Researcher: The target is thioredoxin from Actinomycetes, with the sequence MTMTLDNHDETVKDGIVLIDFWAEWCGPCKRFGPVFEKVSAANEDAVFAKVDTEDQQELAAKYGVTSIPTLVIYRDGIPVFGQPGALPESALTDVLGQVRELDMEQTRAQYEEQLKEAGRA

The starting minibinder is QKLSEKELAKETKKVYKKMAKEQGMPMVQIDYDKMSDKAAIEMFLENRDAHKEEFKEAIKLLKELQ

Predicted complex (target, then binder):
Amino acid sequence: MTMTLDNHDETVKDGIVLIDFWAEWCGPCKRFGPVFEKVSAANEDAVFAKVDTEDQQELAAKYGVTSIPTLVIYRDGIPVFGQPGALPESALTDVLGQVRELDMEQTRAQYEEQLKEAGRA
Amino acid sequence: QKLSEKELAKETKKVYKKMAKEQGMPMVQIDYDKMSDKAAIEMFLENRDAHKEEFKEAIKLLKELQ
């Protein structure tokens, strides 16, 4: 699906959501796109979303995206993966496997601790 | 699996763990140490040119394999 600033919050709040930050001028993005689509066909229970960073500059800035492609994954409204660079199919499959095996009670507790640390200013 | 391939996978995972700590957005990262050595090496090969400084030690290790 195409993700924008307007549909972002509703999309990421539940389940597993993968976000591919890309642009038309980006050669490595063109190699990653087919991998992203192939894995989406094998994981229909997850949302595979793309953000065109030329069109959605504000959304990309909220994520601090400084290089593309960048992949971010949410589970149950919690960001649980963020990495610059393209992922080959083996790496994307491995990452998804780890995301599916997360203990979400423990993960939520860890996330809340990180939010406290980020709020210390 | 050869020793130098294990060293390359280990170095790659170390680089990605460091990059994950430098993310500006609060998040709970997956454990890169649990990633397969094959996946880690393939990820390095895909991204080494875009992140040459971060991968300088991994690039040295790759030369020893070749």

Modeller: Every structure here is generated by a model, and every effect on binding is predicted from those structures rather than measured.

Researcher: How does the binder fare with two loop substitutions, Y32L and H51W?

Modeller: It comes out behind in the prediction, so the starting design remains the incumbent. Y32 rests against target F81 and hydrogen-bonds to Q83, whereas leucine, lacking both ring and hydroxyl, only grazes them. Tryptophan keeps histidine's contact with target P84 and adds G85. Losing the tyrosine is the likelier cost, though the two effects are not separated.

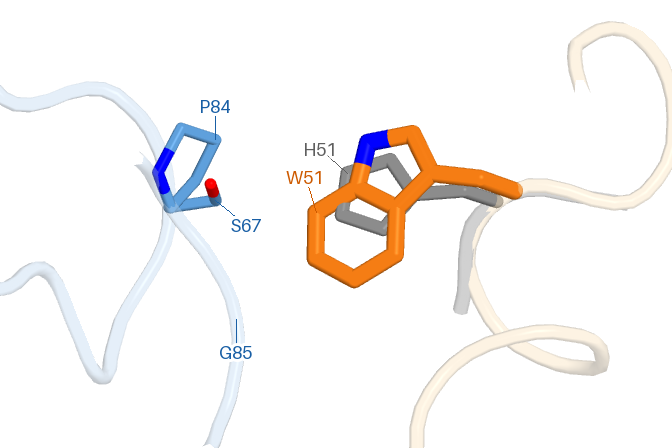
H51W beside target S67, P84 and G85, with the old side chain gray, the new one orange and target residues blue. Dashes in these pictures mark polar contacts in a single prediction; only those that persist from model to model count as bonds in the text.

Researcher: What about D31Y and S36A, in the long loop before helix 2?

Modeller: Predicted affinity decreases sharply. D31 and S36 hydrogen-bond through their backbones to target Q98 and D94, respectively, but the mutant cannot be placed reliably. New side chains could in principle keep such bonds, so the trouble may lie in the loop's shape.

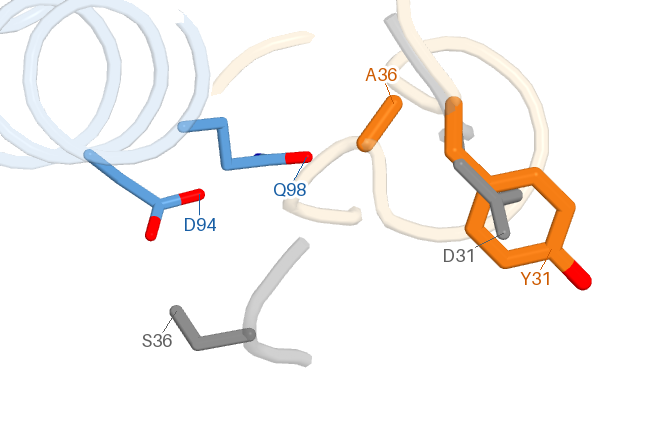
D31Y and S36A with target D94 and Q98.

Researcher: And M35P alone, in the same loop?

Modeller: That comes out far behind in the prediction. Methionine lies against target D94; with proline, no dependable binding arrangement emerges. Proline restricts the backbone and removes its amide hydrogen, which may distort the approach to helix 2.

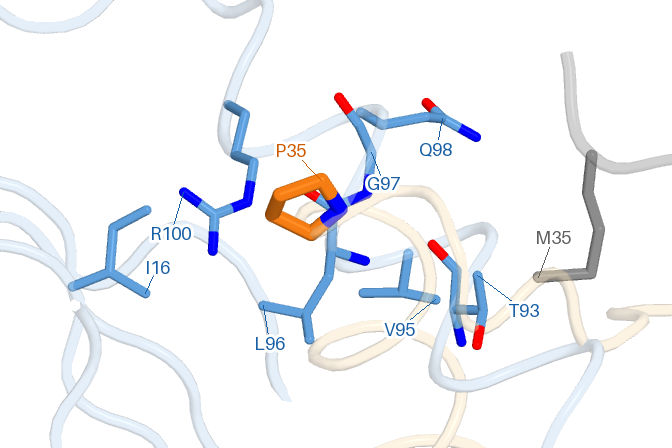
M35P, overlaid on the incumbent's pose, near target V95, G97 and Q98.

Researcher: What happens with E42D in helix 2 and H51F just beyond it?

Modeller: Predicted affinity increases, and this mutant becomes the incumbent. The shorter aspartate keeps the contact with target P88 and the hydrogen bond to S90. Phenylalanine covers target G85 as well as P84, a patch that plausibly suits a nonpolar ring. Elsewhere, binder I30 reaches target V95, binder E46 reaches P88, and binder A39 trades S90 for D94. Neither substitution can be credited alone.

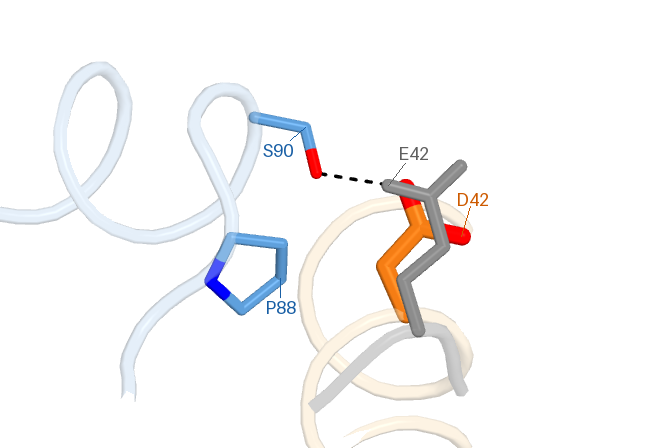
E42D beside target P88 and S90.

Researcher: How do the loop substitutions D31G and S36T compare with that?

Modeller: They fall far behind in the prediction. Threonine preserves the backbone hydrogen bond to target D94, but glycine loses the one to Q98. Glycine's flexibility may loosen the loop, although threonine's branching could also contribute.

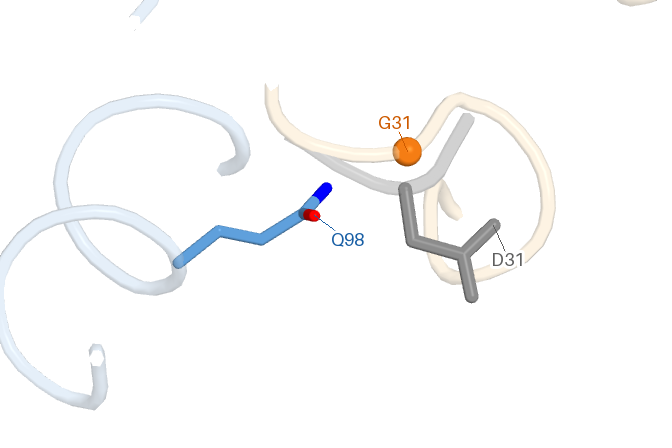
D31G beside target Q98.

Researcher: What does Q23L do, in the loop after helix 1?

Modeller: It comes out ahead in the prediction and is carried forward. Glutamine has no consistent partner, while leucine settles against target G82; binder I30 loses its contact with target V95. Since glycine leaves its backbone exposed, a nonpolar side chain may gain by covering it.

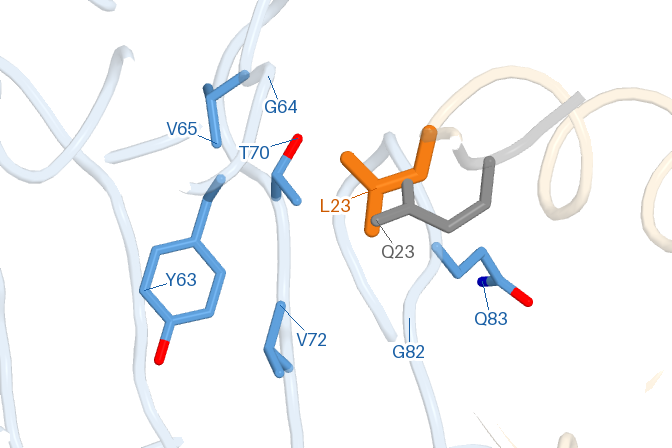
Q23L among target Y63, V65, V72 and G82.

Researcher: Suppose we add A50E at the end of helix 2 and E53K in the following loop?

Modeller: Predicted affinity increases, so both join the incumbent. Where alanine makes no lasting contact, E50 lies against target P28 and forms a salt bridge with R31. Binder E46 also gains a backbone hydrogen bond to that arginine. Position 53 has no regular partner in either form, which points to E50, though an indirect charge effect remains possible.

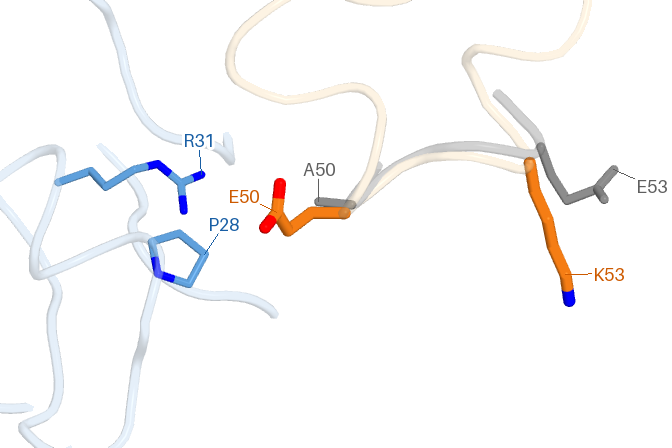
A50E and E53K with target P28 and R31.

Researcher: What of Y16N in helix 1 with A39V in helix 2?

Modeller: The pair comes out far behind in the prediction. Asparagine keeps tyrosine's contact with target Q83 and adds hydrogen bonds to it. Valine touches target S90 besides A91 and D94. However, binder M35 and S36 lose target D94, and binder D42 loses P88, suggesting that valine's bulk pushes its neighbours away.

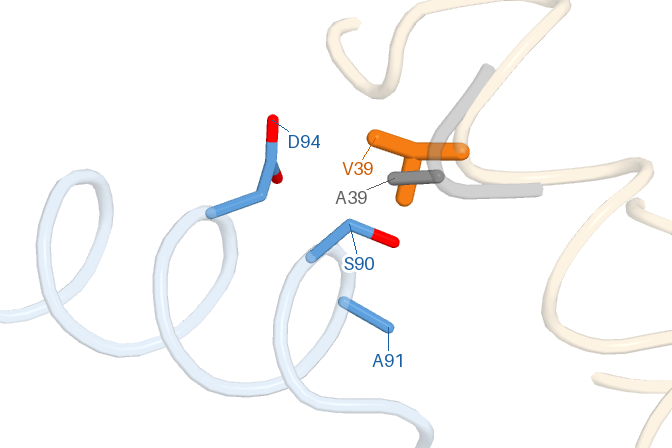
A39V against target S90, A91 and D94.

Researcher: And K34H in the long loop with N47V in helix 2?

Modeller: There is a large decrease in predicted affinity. Position 34 only brushes target Q98 either way. Valine stays against target G85 and A86 but cannot reproduce asparagine's hydrogen bond to the A86 backbone, a likely cost. Binder D42 also slips off target P88.

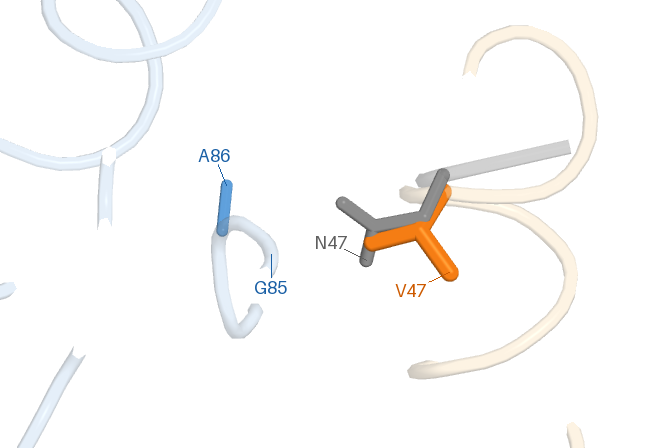
N47V beside target G85 and A86.

Researcher: How about F51Y after helix 2, with E64Q in helix 3?

Modeller: Predicted affinity is essentially unchanged, and the incumbent stays. Tyrosine keeps target G85 and gains a hydrogen bond to S67, but gives up P84, perhaps an even exchange. Neither residue at position 64 engages the target consistently.

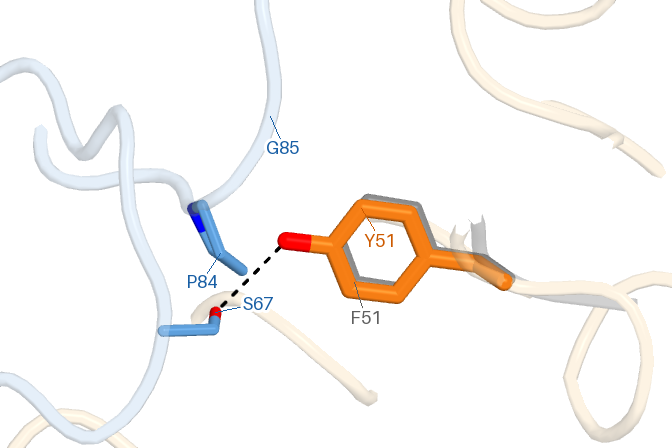
F51Y with target S67, P84 and G85.

Researcher: What follows from the helical substitutions Y16Q and E50V?

Modeller: Predicted affinity decreases greatly. Glutamine still touches target Q83 and adds a hydrogen bond. Valine, short and uncharged, loses the salt bridge to target R31 and hardly reaches P28, while binder E46 loses its backbone bond to R31. That seems a sufficient explanation, but removing the Y16 ring may matter too.

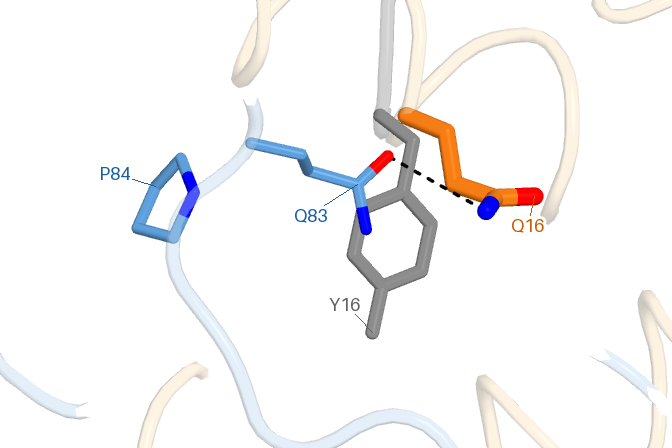
Y16Q beside target Q83 and P84.

Researcher: What if L23Q restores the loop's glutamine, with G24P next door?

Modeller: This mutant comes out behind in the prediction. In the incumbent, L23 meets both target V65 and G82; glutamine retains only G82. Proline sits closer against target G64 than glycine does, and binder E46 loses its backbone bond to target R31. The result agrees with leucine's earlier advantage, though proline's rigidity could share the blame.

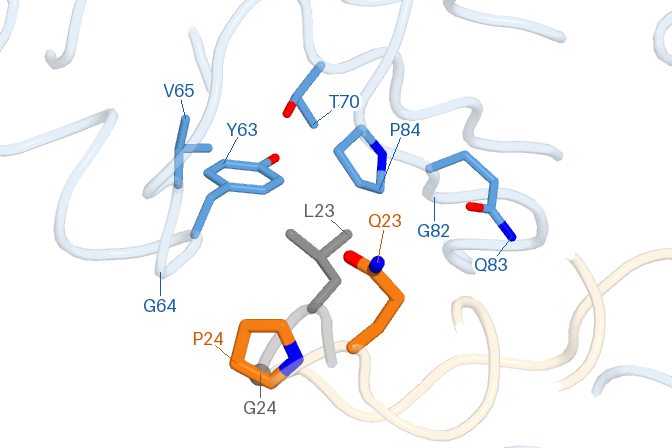
L23Q and G24P near target Y63, G64, V65 and G82.

Researcher: How do K34R and M35Y fare in the long loop?

Modeller: They land far behind in the prediction. Arginine gains a salt bridge to target E101, and tyrosine touches V95 as well as D94. The only contact lost is between binder F51 and target P84, so the contacts do not readily explain so large a drop.

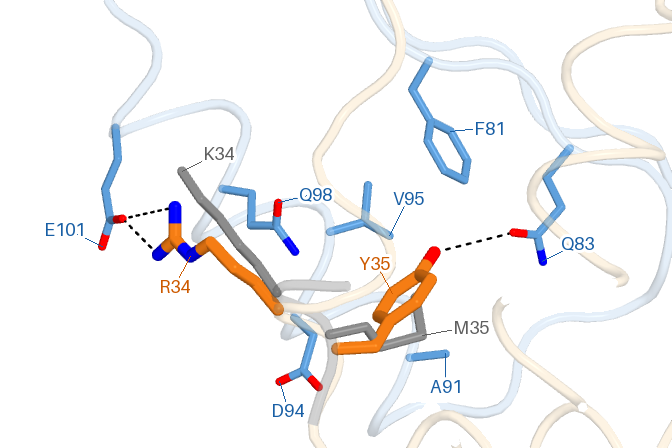
K34R and M35Y with target D94, V95, Q98 and E101.

Researcher: And A39L with N47I, both in helix 2?

Modeller: Predicted affinity decreases steeply. Like valine, leucine at 39 adds target S90 while binder M35 and S36 lose D94 and binder D42 loses P88. Isoleucine at 47 keeps the packing but forfeits the hydrogen bond to target A86. Both patterns recur, suggesting that 39 should stay small and 47 polar, although neither is changed alone.

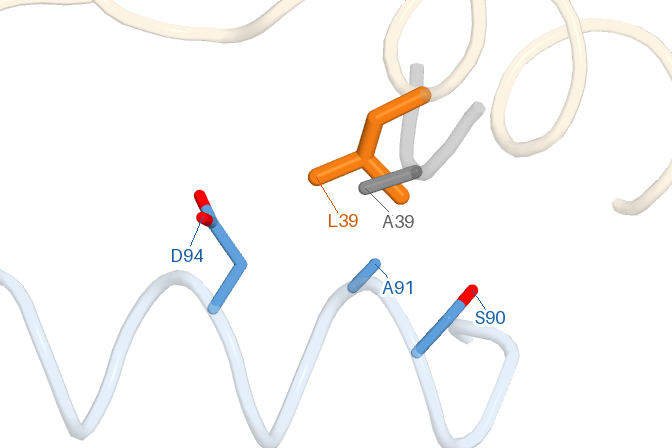
A39L against target S90, A91 and D94.

Researcher: What about A20H in helix 1 and D42Y in helix 2?

Modeller: In the prediction, they come out far behind. Histidine hydrogen-bonds to the backbone of target G82, which alanine scarcely reaches. Tyrosine keeps target P88 but loses the bond to S90, and binder A39 and E46 shed contacts too. Either larger side chain might be unseating helix 2.

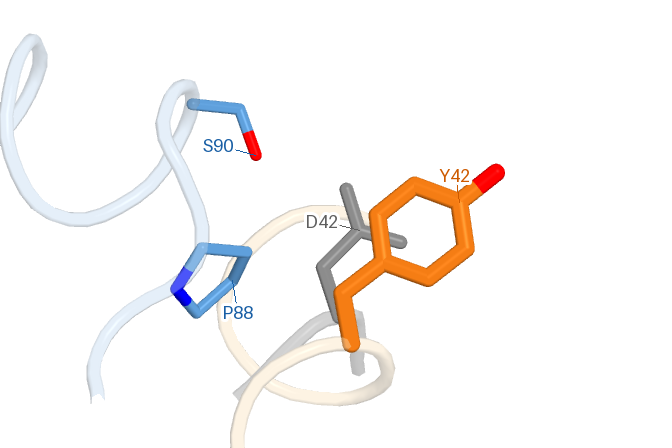
D42Y beside target P88 and S90.

Researcher: Where do the loop substitutions Q29L and M35N lead?

Modeller: To a large decrease in predicted affinity. In the incumbent, Q29 lies on target F81 and hydrogen-bonds to the G82 backbone, while binder M35 touches D94. The mutant has no trustworthy placement to compare. Leucine's side chain cannot make that bond, but losing methionine may also count.

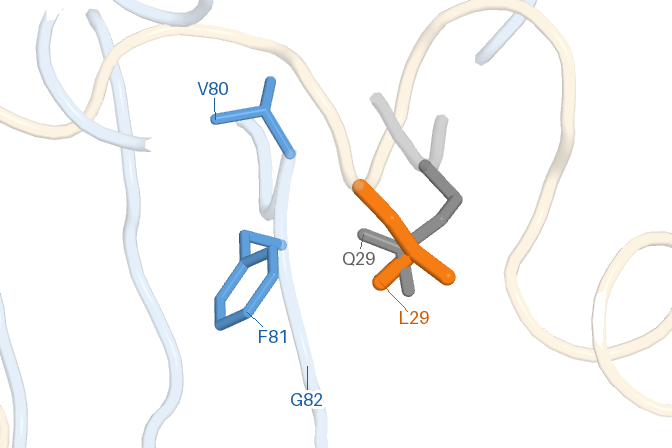
Q29L, overlaid on the incumbent's pose, with target V80, F81 and G82.

Researcher: How does P26M in that loop do with D42S in helix 2?

Modeller: It comes out far behind in the prediction. Position 26 switches from target L115 to P79, and serine keeps P88 without bonding to S90. Both acids at 42 make that bond, whereas serine and tyrosine do not, so a carboxylate may suit it best. Removing proline could also slacken the loop.

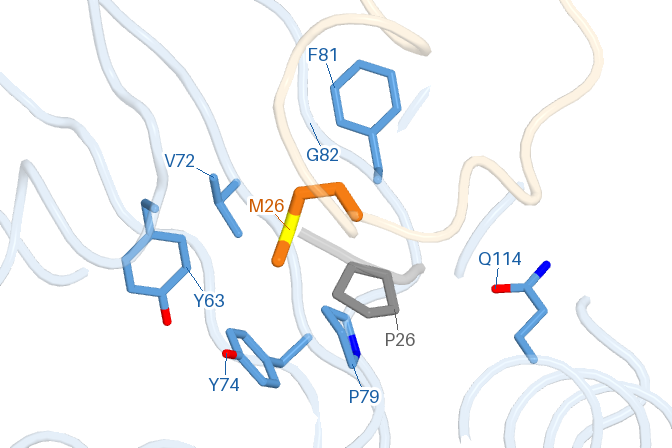
P26M near target Y74, P79, F81 and Q114.

Researcher: And the neighbouring M25I, on its own?

Modeller: It draws level in the prediction, so methionine stays. Both side chains nestle against target Y63 and P79, suggesting that this patch accepts either hydrophobic shape.

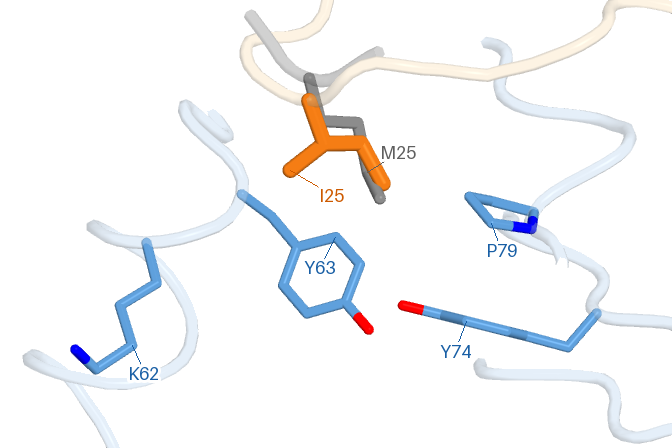
M25I with target K62, Y63, Y74 and P79.

Researcher: Which design is best overall?

Modeller: The incumbent carrying Q23L, E42D, A50E, H51F and E53K. It comes out far ahead of the start in the prediction, with a confidently modelled interface. Its sequence is QKLSEKELAKETKKVYKKMAKELGMPMVQIDYDKMSDKAAIDMFLENRDEFKKEFKEAIKLLKELQ

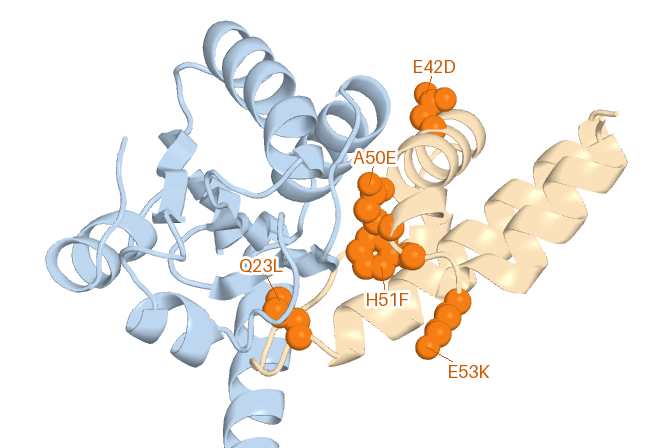
The final complex, with the target pale blue, the binder pale orange and side chains that differ from the start as orange spheres.

Researcher: What does this target want from a binder?

Modeller: The predictions favor an extended loop along the target's strand, with binder V28 and I30 pairing backbone to backbone with target P79 and V80, and binder Q29 bonding to G82. Nonpolar binder side chains surround this pairing: leucine at 23, methionine or isoleucine at 25, and M27. Binder Y16 and Y32 meet target Q83, while phenylalanine or tyrosine at 51 covers G85.

Along helix 2, they favor a small residue at 39, an acid at 42 for target S90, asparagine at 47 for the A86 backbone, and glutamates at 46 and 50 around target R31. Many of these preferences are inferred from paired substitutions or from contacts at unchanged positions.

They disfavor bulk at 39, nonpolar replacements at 47 and 50, and disturbing the loop at 31, 32, 35 and 36. Extra contacts alone are a poor guide, since several mutants gain a hydrogen bond or salt bridge and still lose predicted affinity.